# Nanobody replacements against a DUF4174 domain-containing protein

Target, a DUF4174 domain-containing protein from Microbulbifer: MKSLVFTTLCLLLAQAGNAEDEGMENLSPLQWQNRILLVRSPKAAPDAEHQLRAAETAISERHLLWFLITAEGIRTNHAGTVSKQFTPNILERYFADQGTNVVLIGKDGGVKARARSLDLEAIFSLIDSMPMRREEMRRQAE

Starting nanobody, numbered sequentially along the chain: EVQLVESGGGVVQPGGSLRLSCVASRIDIDLSPNAWYRQTPGNQRDWLATILDDGEIYYADSVKGRFTVSRDNAKNTVYLQMNSLRPEDTALYYCRDADGSYWGQGTLVTVSS

The two are predicted to dock like this:
Amino acid sequence: MKSLVFTTLCLLLAQAGNAEDEGMENLSPLQWQNRILLVRSPKAAPDAEHQLRAAETAISERHLLWFLITAEGIRTNHAGTVSKQFTPNILERYFADQGTNVVLIGKDGGVKARARSLDLEAIFSLIDSMPMRREEMRRQAE
Amino acid sequence: EVQLVESGGGVVQPGGSLRLSCVASRIDIDLSPNAWYRQTPGNQRDWLATILDDGEIYYADSVKGRFTVSRDNAKNTVYLQMNSLRPEDTALYYCRDADGSYWGQGTLVTVSS
């Protein structure tokens, strides 16, 4: 599949002529770097962005990136840009199930939780129960 | 054998309006996300809008305020109302059902004077 690998790289380069198409198209670049929280706003909580920004330290300690999907676009603590393909890819892959408004994705790229409402304490507790997170906390305490 | 059939395309002048329809068979249109895309020759399909099963709608920046999605479950149909059309909106328009990864055949919209 040499042409598919080369075509993928070339497609990214071929899209360089449109700056609005540059940027992250899906979550794959974040695998093994970050845990990811996808949040439909305001469905998941009317004040979701306020809650997320108020918990900045706890979020950062857990290597958690959040993406708030709103009618006005994506809001996030990710420093990079997202492409115009990001929103449809996220909606199609993670929000096809009825009643899902919050999705937690582990560093391995697997869905770890789905919920109707945003509950950050429950999310943090779930993250803290994971073997990789417990090892991270052990290394930090050294 | 799920089928999605788009219709309502045609030729309009700039500033005009069209309403596209996407009729589904063998699936209930309200049980999975439905989306509208468009494509010009030699380019990737551009996402326009997605309606989720709970009725919430997300729009691409390029069409916000001009295009409106609606759904009529009794007719098993999703609509795309296109207003203030521009020559740049000329494309083949597709609907998609995300749950089964189904696409329609497309309906052509041409905006020219």

All structures and binding outcomes described here were computed predictions, not measured results.

## Trial 1: p.Tyr58Trp

With the starting nanobody as the template, p.Tyr58Trp in CDR2 was strongly disfavored by the calculation. Tyr58 had hydrogen-bonded to target Arg40 and rested against target Ile69, Thr70 and Leu91. The variant could not be placed reliably, perhaps because tryptophan is bulkier and lacks the hydroxyl.

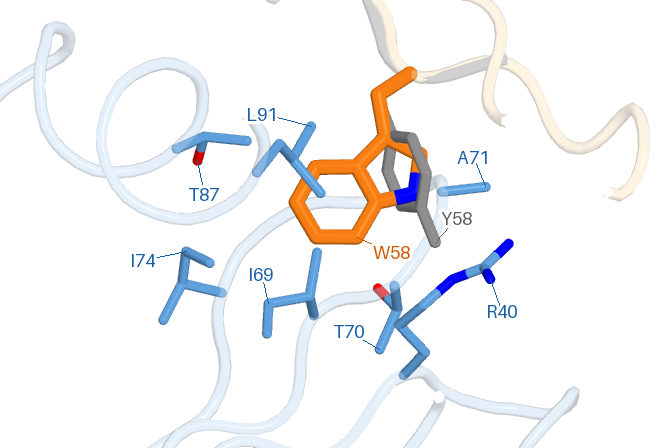
Binder p.Tyr58Trp overlaid on the template's pose, with the old side chain in gray, the new in orange and target residues, including Arg40, Ile69 and Leu91, in blue. Dashes in these pictures mark polar contacts in a single prediction; the text goes by what most predictions agree on, which may be fewer bonds.

## Trial 2: p.Leu52Ser

The CDR2 variant p.Leu52Ser was predicted to bind much more weakly. Leu52 had lain against target Arg40 and Leu91. No dependable pose emerged with serine, which is small and polar and probably could not supply that nonpolar contact.

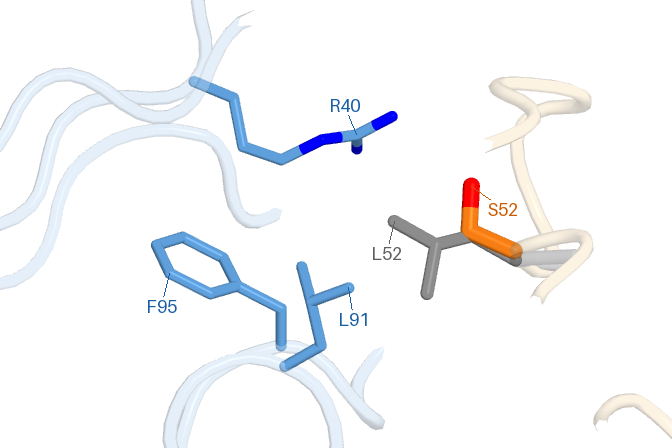
Binder p.Leu52Ser on the template's pose, with target Arg40, Leu91 and Phe95.

## Trial 3: p.Leu52Pro

At the same position, p.Leu52Pro was computed to be highly unfavorable. The binding geometry became uncertain. Proline is nonpolar but lacks leucine's reach toward target Arg40 and Leu91, and its ring may also have distorted the CDR2 backbone.

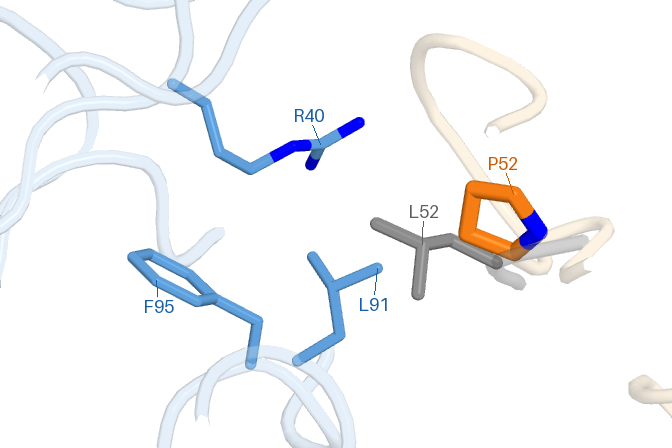
Binder p.Leu52Pro on the template's pose, with target Arg40, Leu91 and Phe95.

## Trial 4: p.Arg96Asn

The calculation strongly disfavored p.Arg96Asn in CDR3. Arg96 had leaned on target Glu92 and formed a salt bridge with it. Asparagine is shorter and neutral, so loss of that charge pair may explain why no convincing complex was found.

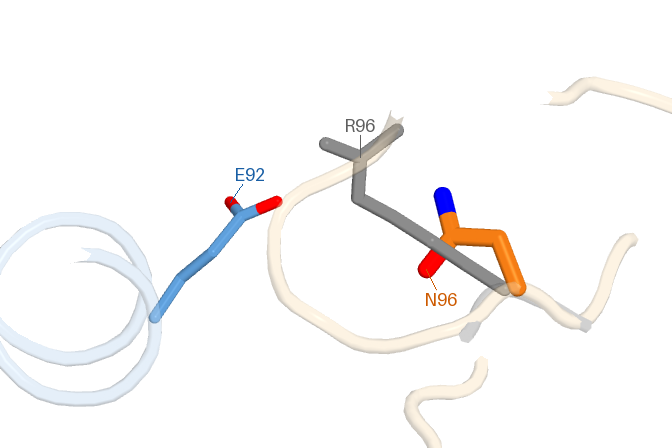
Binder p.Arg96Asn overlaid on the template's pose, with target Glu92.

## Trial 5: p.Leu52Ser and p.Tyr58Arg

Together, p.Leu52Ser and p.Tyr58Arg gave far weaker predicted binding. Both original CDR2 residues had touched target Arg40 and Leu91, and the variant had no reliable placement. The new arginine might have repelled Arg40, but the serine had already been very unfavorable alone, leaving the arginine's share unknown.

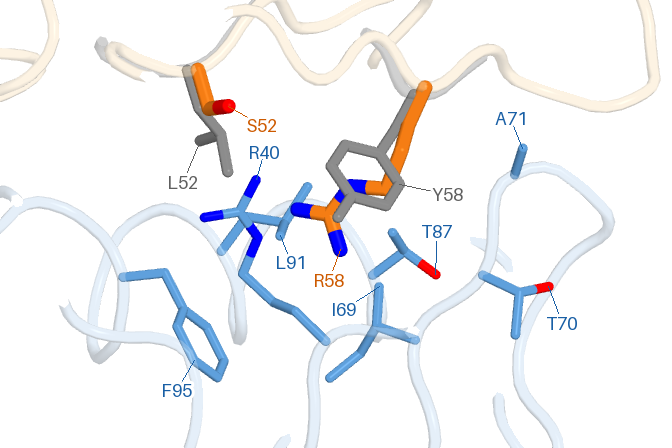
Binder p.Leu52Ser and p.Tyr58Arg on the template's pose, with target Arg40, Ile69, Leu91 and Phe95.

## Trial 6: p.Asp54Tyr and p.Ala98Asn

Pairing p.Asp54Tyr in CDR2 with p.Ala98Asn in CDR3 was computed to be very unfavorable. Asp54 had formed salt bridges with target Arg40 and Lys43, while Ala98 had sat against target Glu92. The new contacts could not be established. Lost charge, crowding near Glu92 or both could have been responsible.

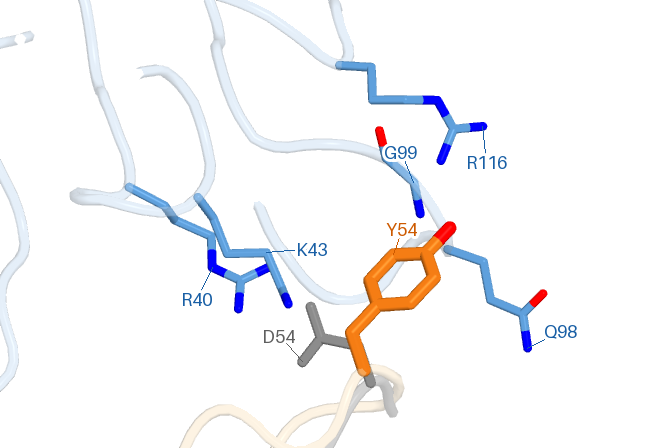
Binder p.Asp54Tyr overlaid on the template's pose, with target Arg40, Lys43 and Gln98.

## Trial 7: p.Thr50Arg and p.Tyr58Glu

The CDR2 replacements p.Thr50Arg and p.Tyr58Glu were heavily disfavored by the calculation. Thr50 and Tyr58 had both contacted target Leu91, and the variant lacked a trustworthy pose. Burying charges beside a leucine was probably costly, although the effects of the two replacements could not be separated.

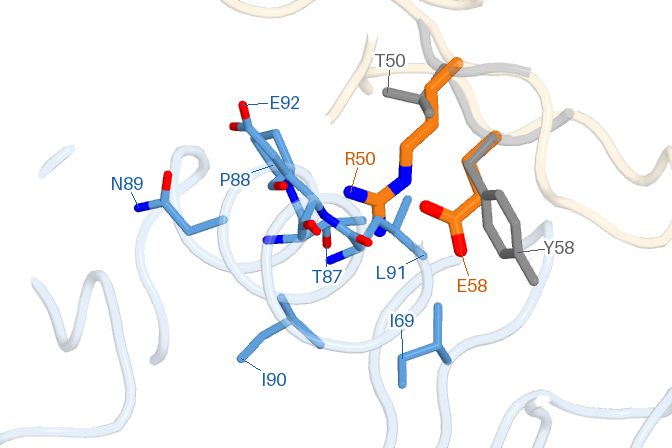
Binder p.Thr50Arg and p.Tyr58Glu on the template's pose, with target Ile69, Thr87, Leu91 and Glu92.

## Trial 8: p.Thr50Glu

With p.Thr50Glu alone, the nanobody was predicted to bind far more weakly. A compact, neutral side chain against target Leu91 gave way to a longer, charged one. The pose was unresolved, but the result suggested little tolerance here for extra length or charge.

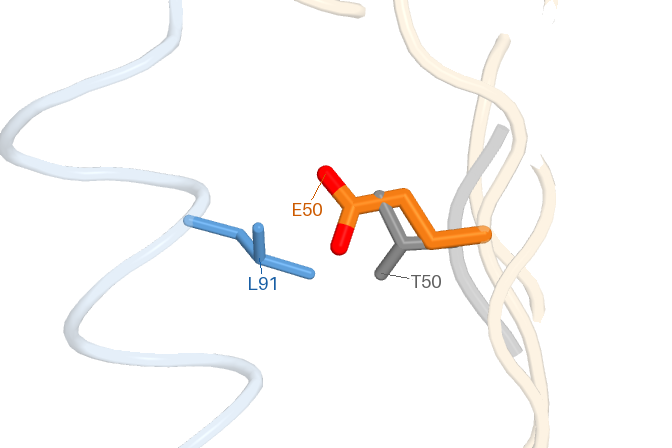
Binder p.Thr50Glu overlaid on the template's pose, with target Leu91.

## Trial 9: p.Tyr58Met

The replacement p.Tyr58Met was computed to be strongly unfavorable. Methionine offered neither tyrosine's flat ring for target Ile69, Thr70 and Leu91 nor its hydroxyl for target Arg40, and no clear binding mode emerged. Taken with the tryptophan result, this suggested that hydrophobic bulk alone was insufficient.

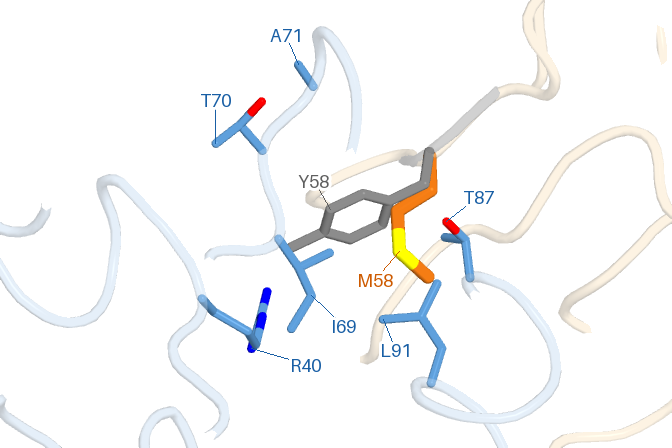
Binder p.Tyr58Met on the template's pose, with target Arg40, Ile69, Thr70 and Leu91.

## Trial 10: p.Asp54Gln

With p.Asp54Gln, predicted binding fell sharply. Glutamine can form hydrogen bonds but cannot reproduce Asp54's salt bridges with target Arg40 and Lys43. The variant's placement was uncertain, as when tyrosine occupied this position in trial 6, consistent with a need for negative charge.

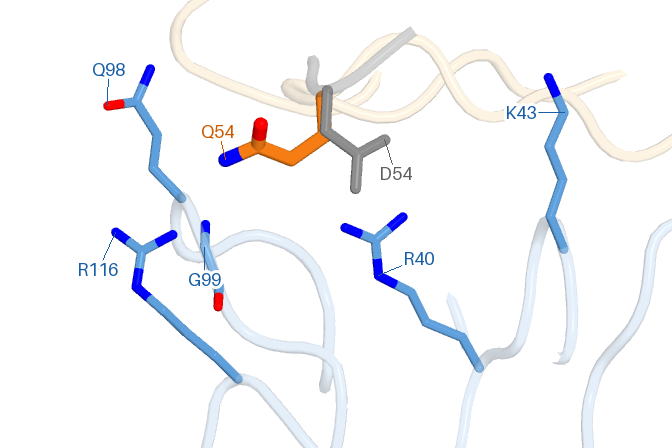
Binder p.Asp54Gln, with target Arg40, Lys43 and Gln98.

## Trial 11: p.Leu31Met

The calculation favored p.Leu31Met in CDR1, and this variant became the template. Leu31 had only grazed target Gln98, and Met31 made similarly faint contact with target Ala96. Flexible methionine may have fitted the edge of the interface more easily, but such marginal contacts did not explain the gain.

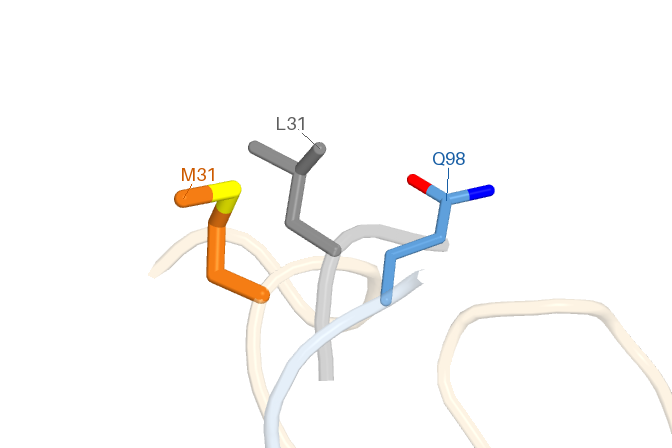
Binder p.Leu31Met, with target Gln98.

## Trial 12: p.Leu52Arg and p.Asp53Met

On the Met31 template, p.Leu52Arg with p.Asp53Met in CDR2 was computed to be highly unfavorable. Leu52 had contacted target Arg40 and Leu91, and Asp53 had touched target Gln98. No credible pose remained. A positive charge beside Arg40 was a plausible cause, though neither replacement was tested alone.

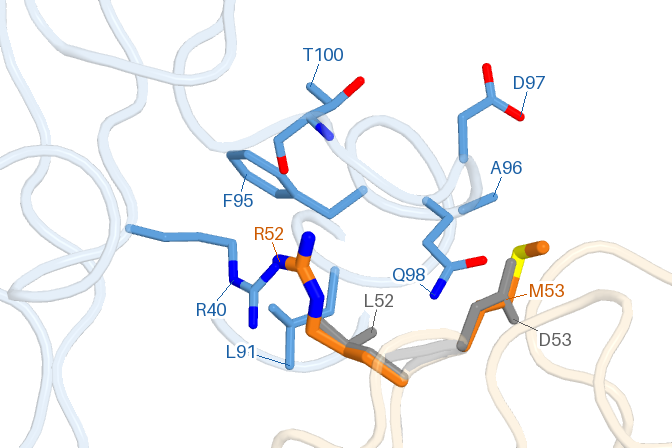
Binder p.Leu52Arg and p.Asp53Met on the template's pose, with target Arg40, Leu91 and Gln98.

## Trial 13: p.Asp30Ser and p.Glu56Asp

The variant carrying p.Asp30Ser in CDR1 and p.Glu56Asp in CDR2 was predicted to bind more tightly, and both replacements joined Met31 in the template. Binder position 30 had no persistent target contact before or after. Glu56 had formed a salt bridge with target Arg40 and rested against target Lys43; Asp56 kept these contacts and added a salt bridge to Lys43. The shorter acid may have suited this basic patch better, but a contribution from Ser30 could not be excluded.

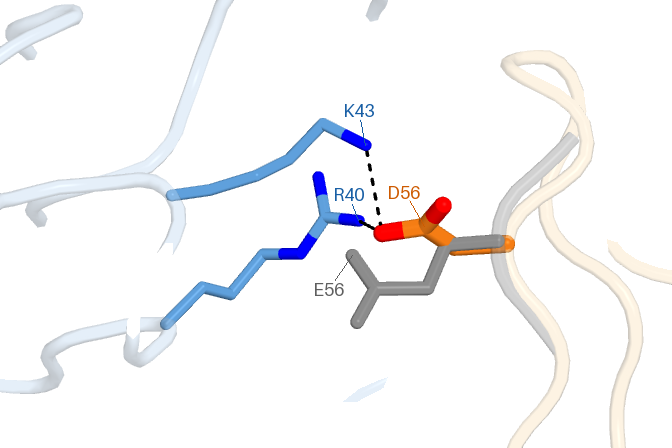
Binder p.Glu56Asp, with target Arg40 and Lys43.

## Trial 14: p.Leu52Tyr and p.Arg96Leu

Combining p.Leu52Tyr with p.Arg96Leu was strongly disfavored by the calculation, so the template was unchanged. The complex could not be modelled with confidence. Tyrosine may have crowded target Arg40 and Leu91, while leucine could not preserve the salt bridge to target Glu92. Either might have sufficed.

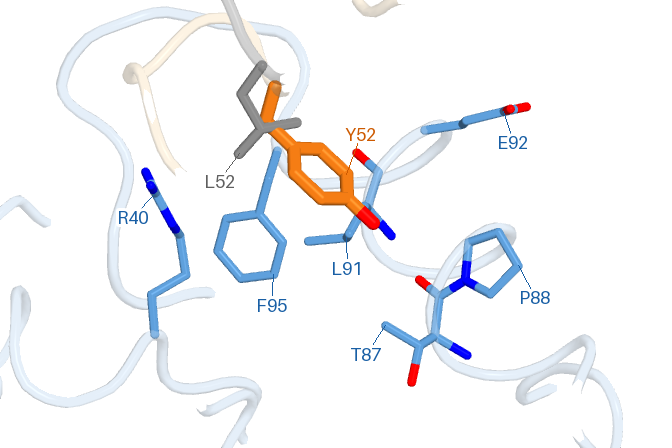
Binder p.Leu52Tyr overlaid on the template's pose, with target Arg40, Leu91 and Phe95.

## Trial 15: p.Asp53Arg

In CDR2, p.Asp53Arg was computed to be favorable and was carried forward. Like Asp53, Arg53 lay against target Gln98, and it added a backbone hydrogen bond to that residue. Meanwhile, binder Asp56 no longer rested against target Lys43. A backbone bond does not require arginine's charge, so the gain may have reflected a shift in how the loop sat.

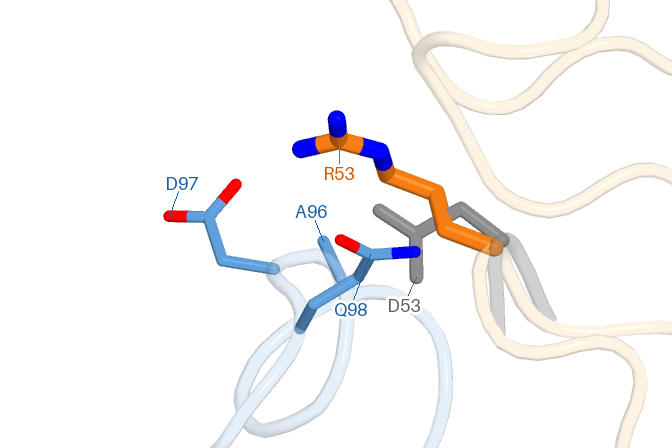
Binder p.Asp53Arg, with target Ala96, Asp97 and Gln98.

## The resulting design and the target's preferences

The best design overall: EVQLVESGGGVVQPGGSLRLSCVASRIDISMSPNAWYRQTPGNQRDWLATILRDGDIYYADSVKGRFTVSRDNAKNTVYLQMNSLRPEDTALYYCRDADGSYWGQGTLVTVSS

It carried p.Asp30Ser, p.Leu31Met, p.Asp53Arg and p.Glu56Asp, and was predicted to bind much more tightly than the starting nanobody, with a confidently modelled interface.

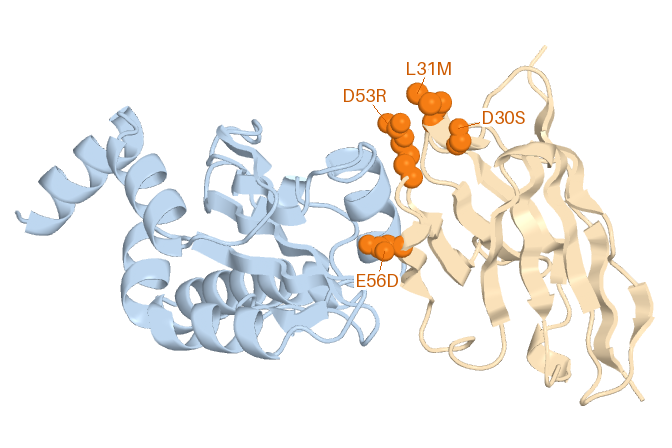
The whole final complex, with the target in pale blue, the binder in pale orange and side chains that differ from the start as orange spheres.

The predictions favored a binder whose CDR2 fitted around target Arg40 and Leu91. Compact, neutral Thr50 met Leu91, and aliphatic Leu52 touched both residues. Tyr58 lay against target Ile69, Thr70 and Leu91 while hydrogen-bonding to Arg40 and the backbone of target Ser41. Complementary charges flanked this core: binder Asp54 and Asp56 paired with target Arg40, and binder Arg96 with target Glu92, which small binder Ala98 also touched.

Other modelled contacts went untested: binder Pro33 with target Ala96, and framework Arg45 with target Gln85, Trp47 with target Thr87 and Pro88, and Lys64 with the backbone of target Ala71.

The calculations argued against replacing binder Leu52 or Tyr58, putting a long charged side chain at position 50, or removing the charge at 54 or 96. They favored keeping that core and adjusting its surroundings, with methionine at 31, arginine at 53, and the shorter acid at 56 together with serine at 30.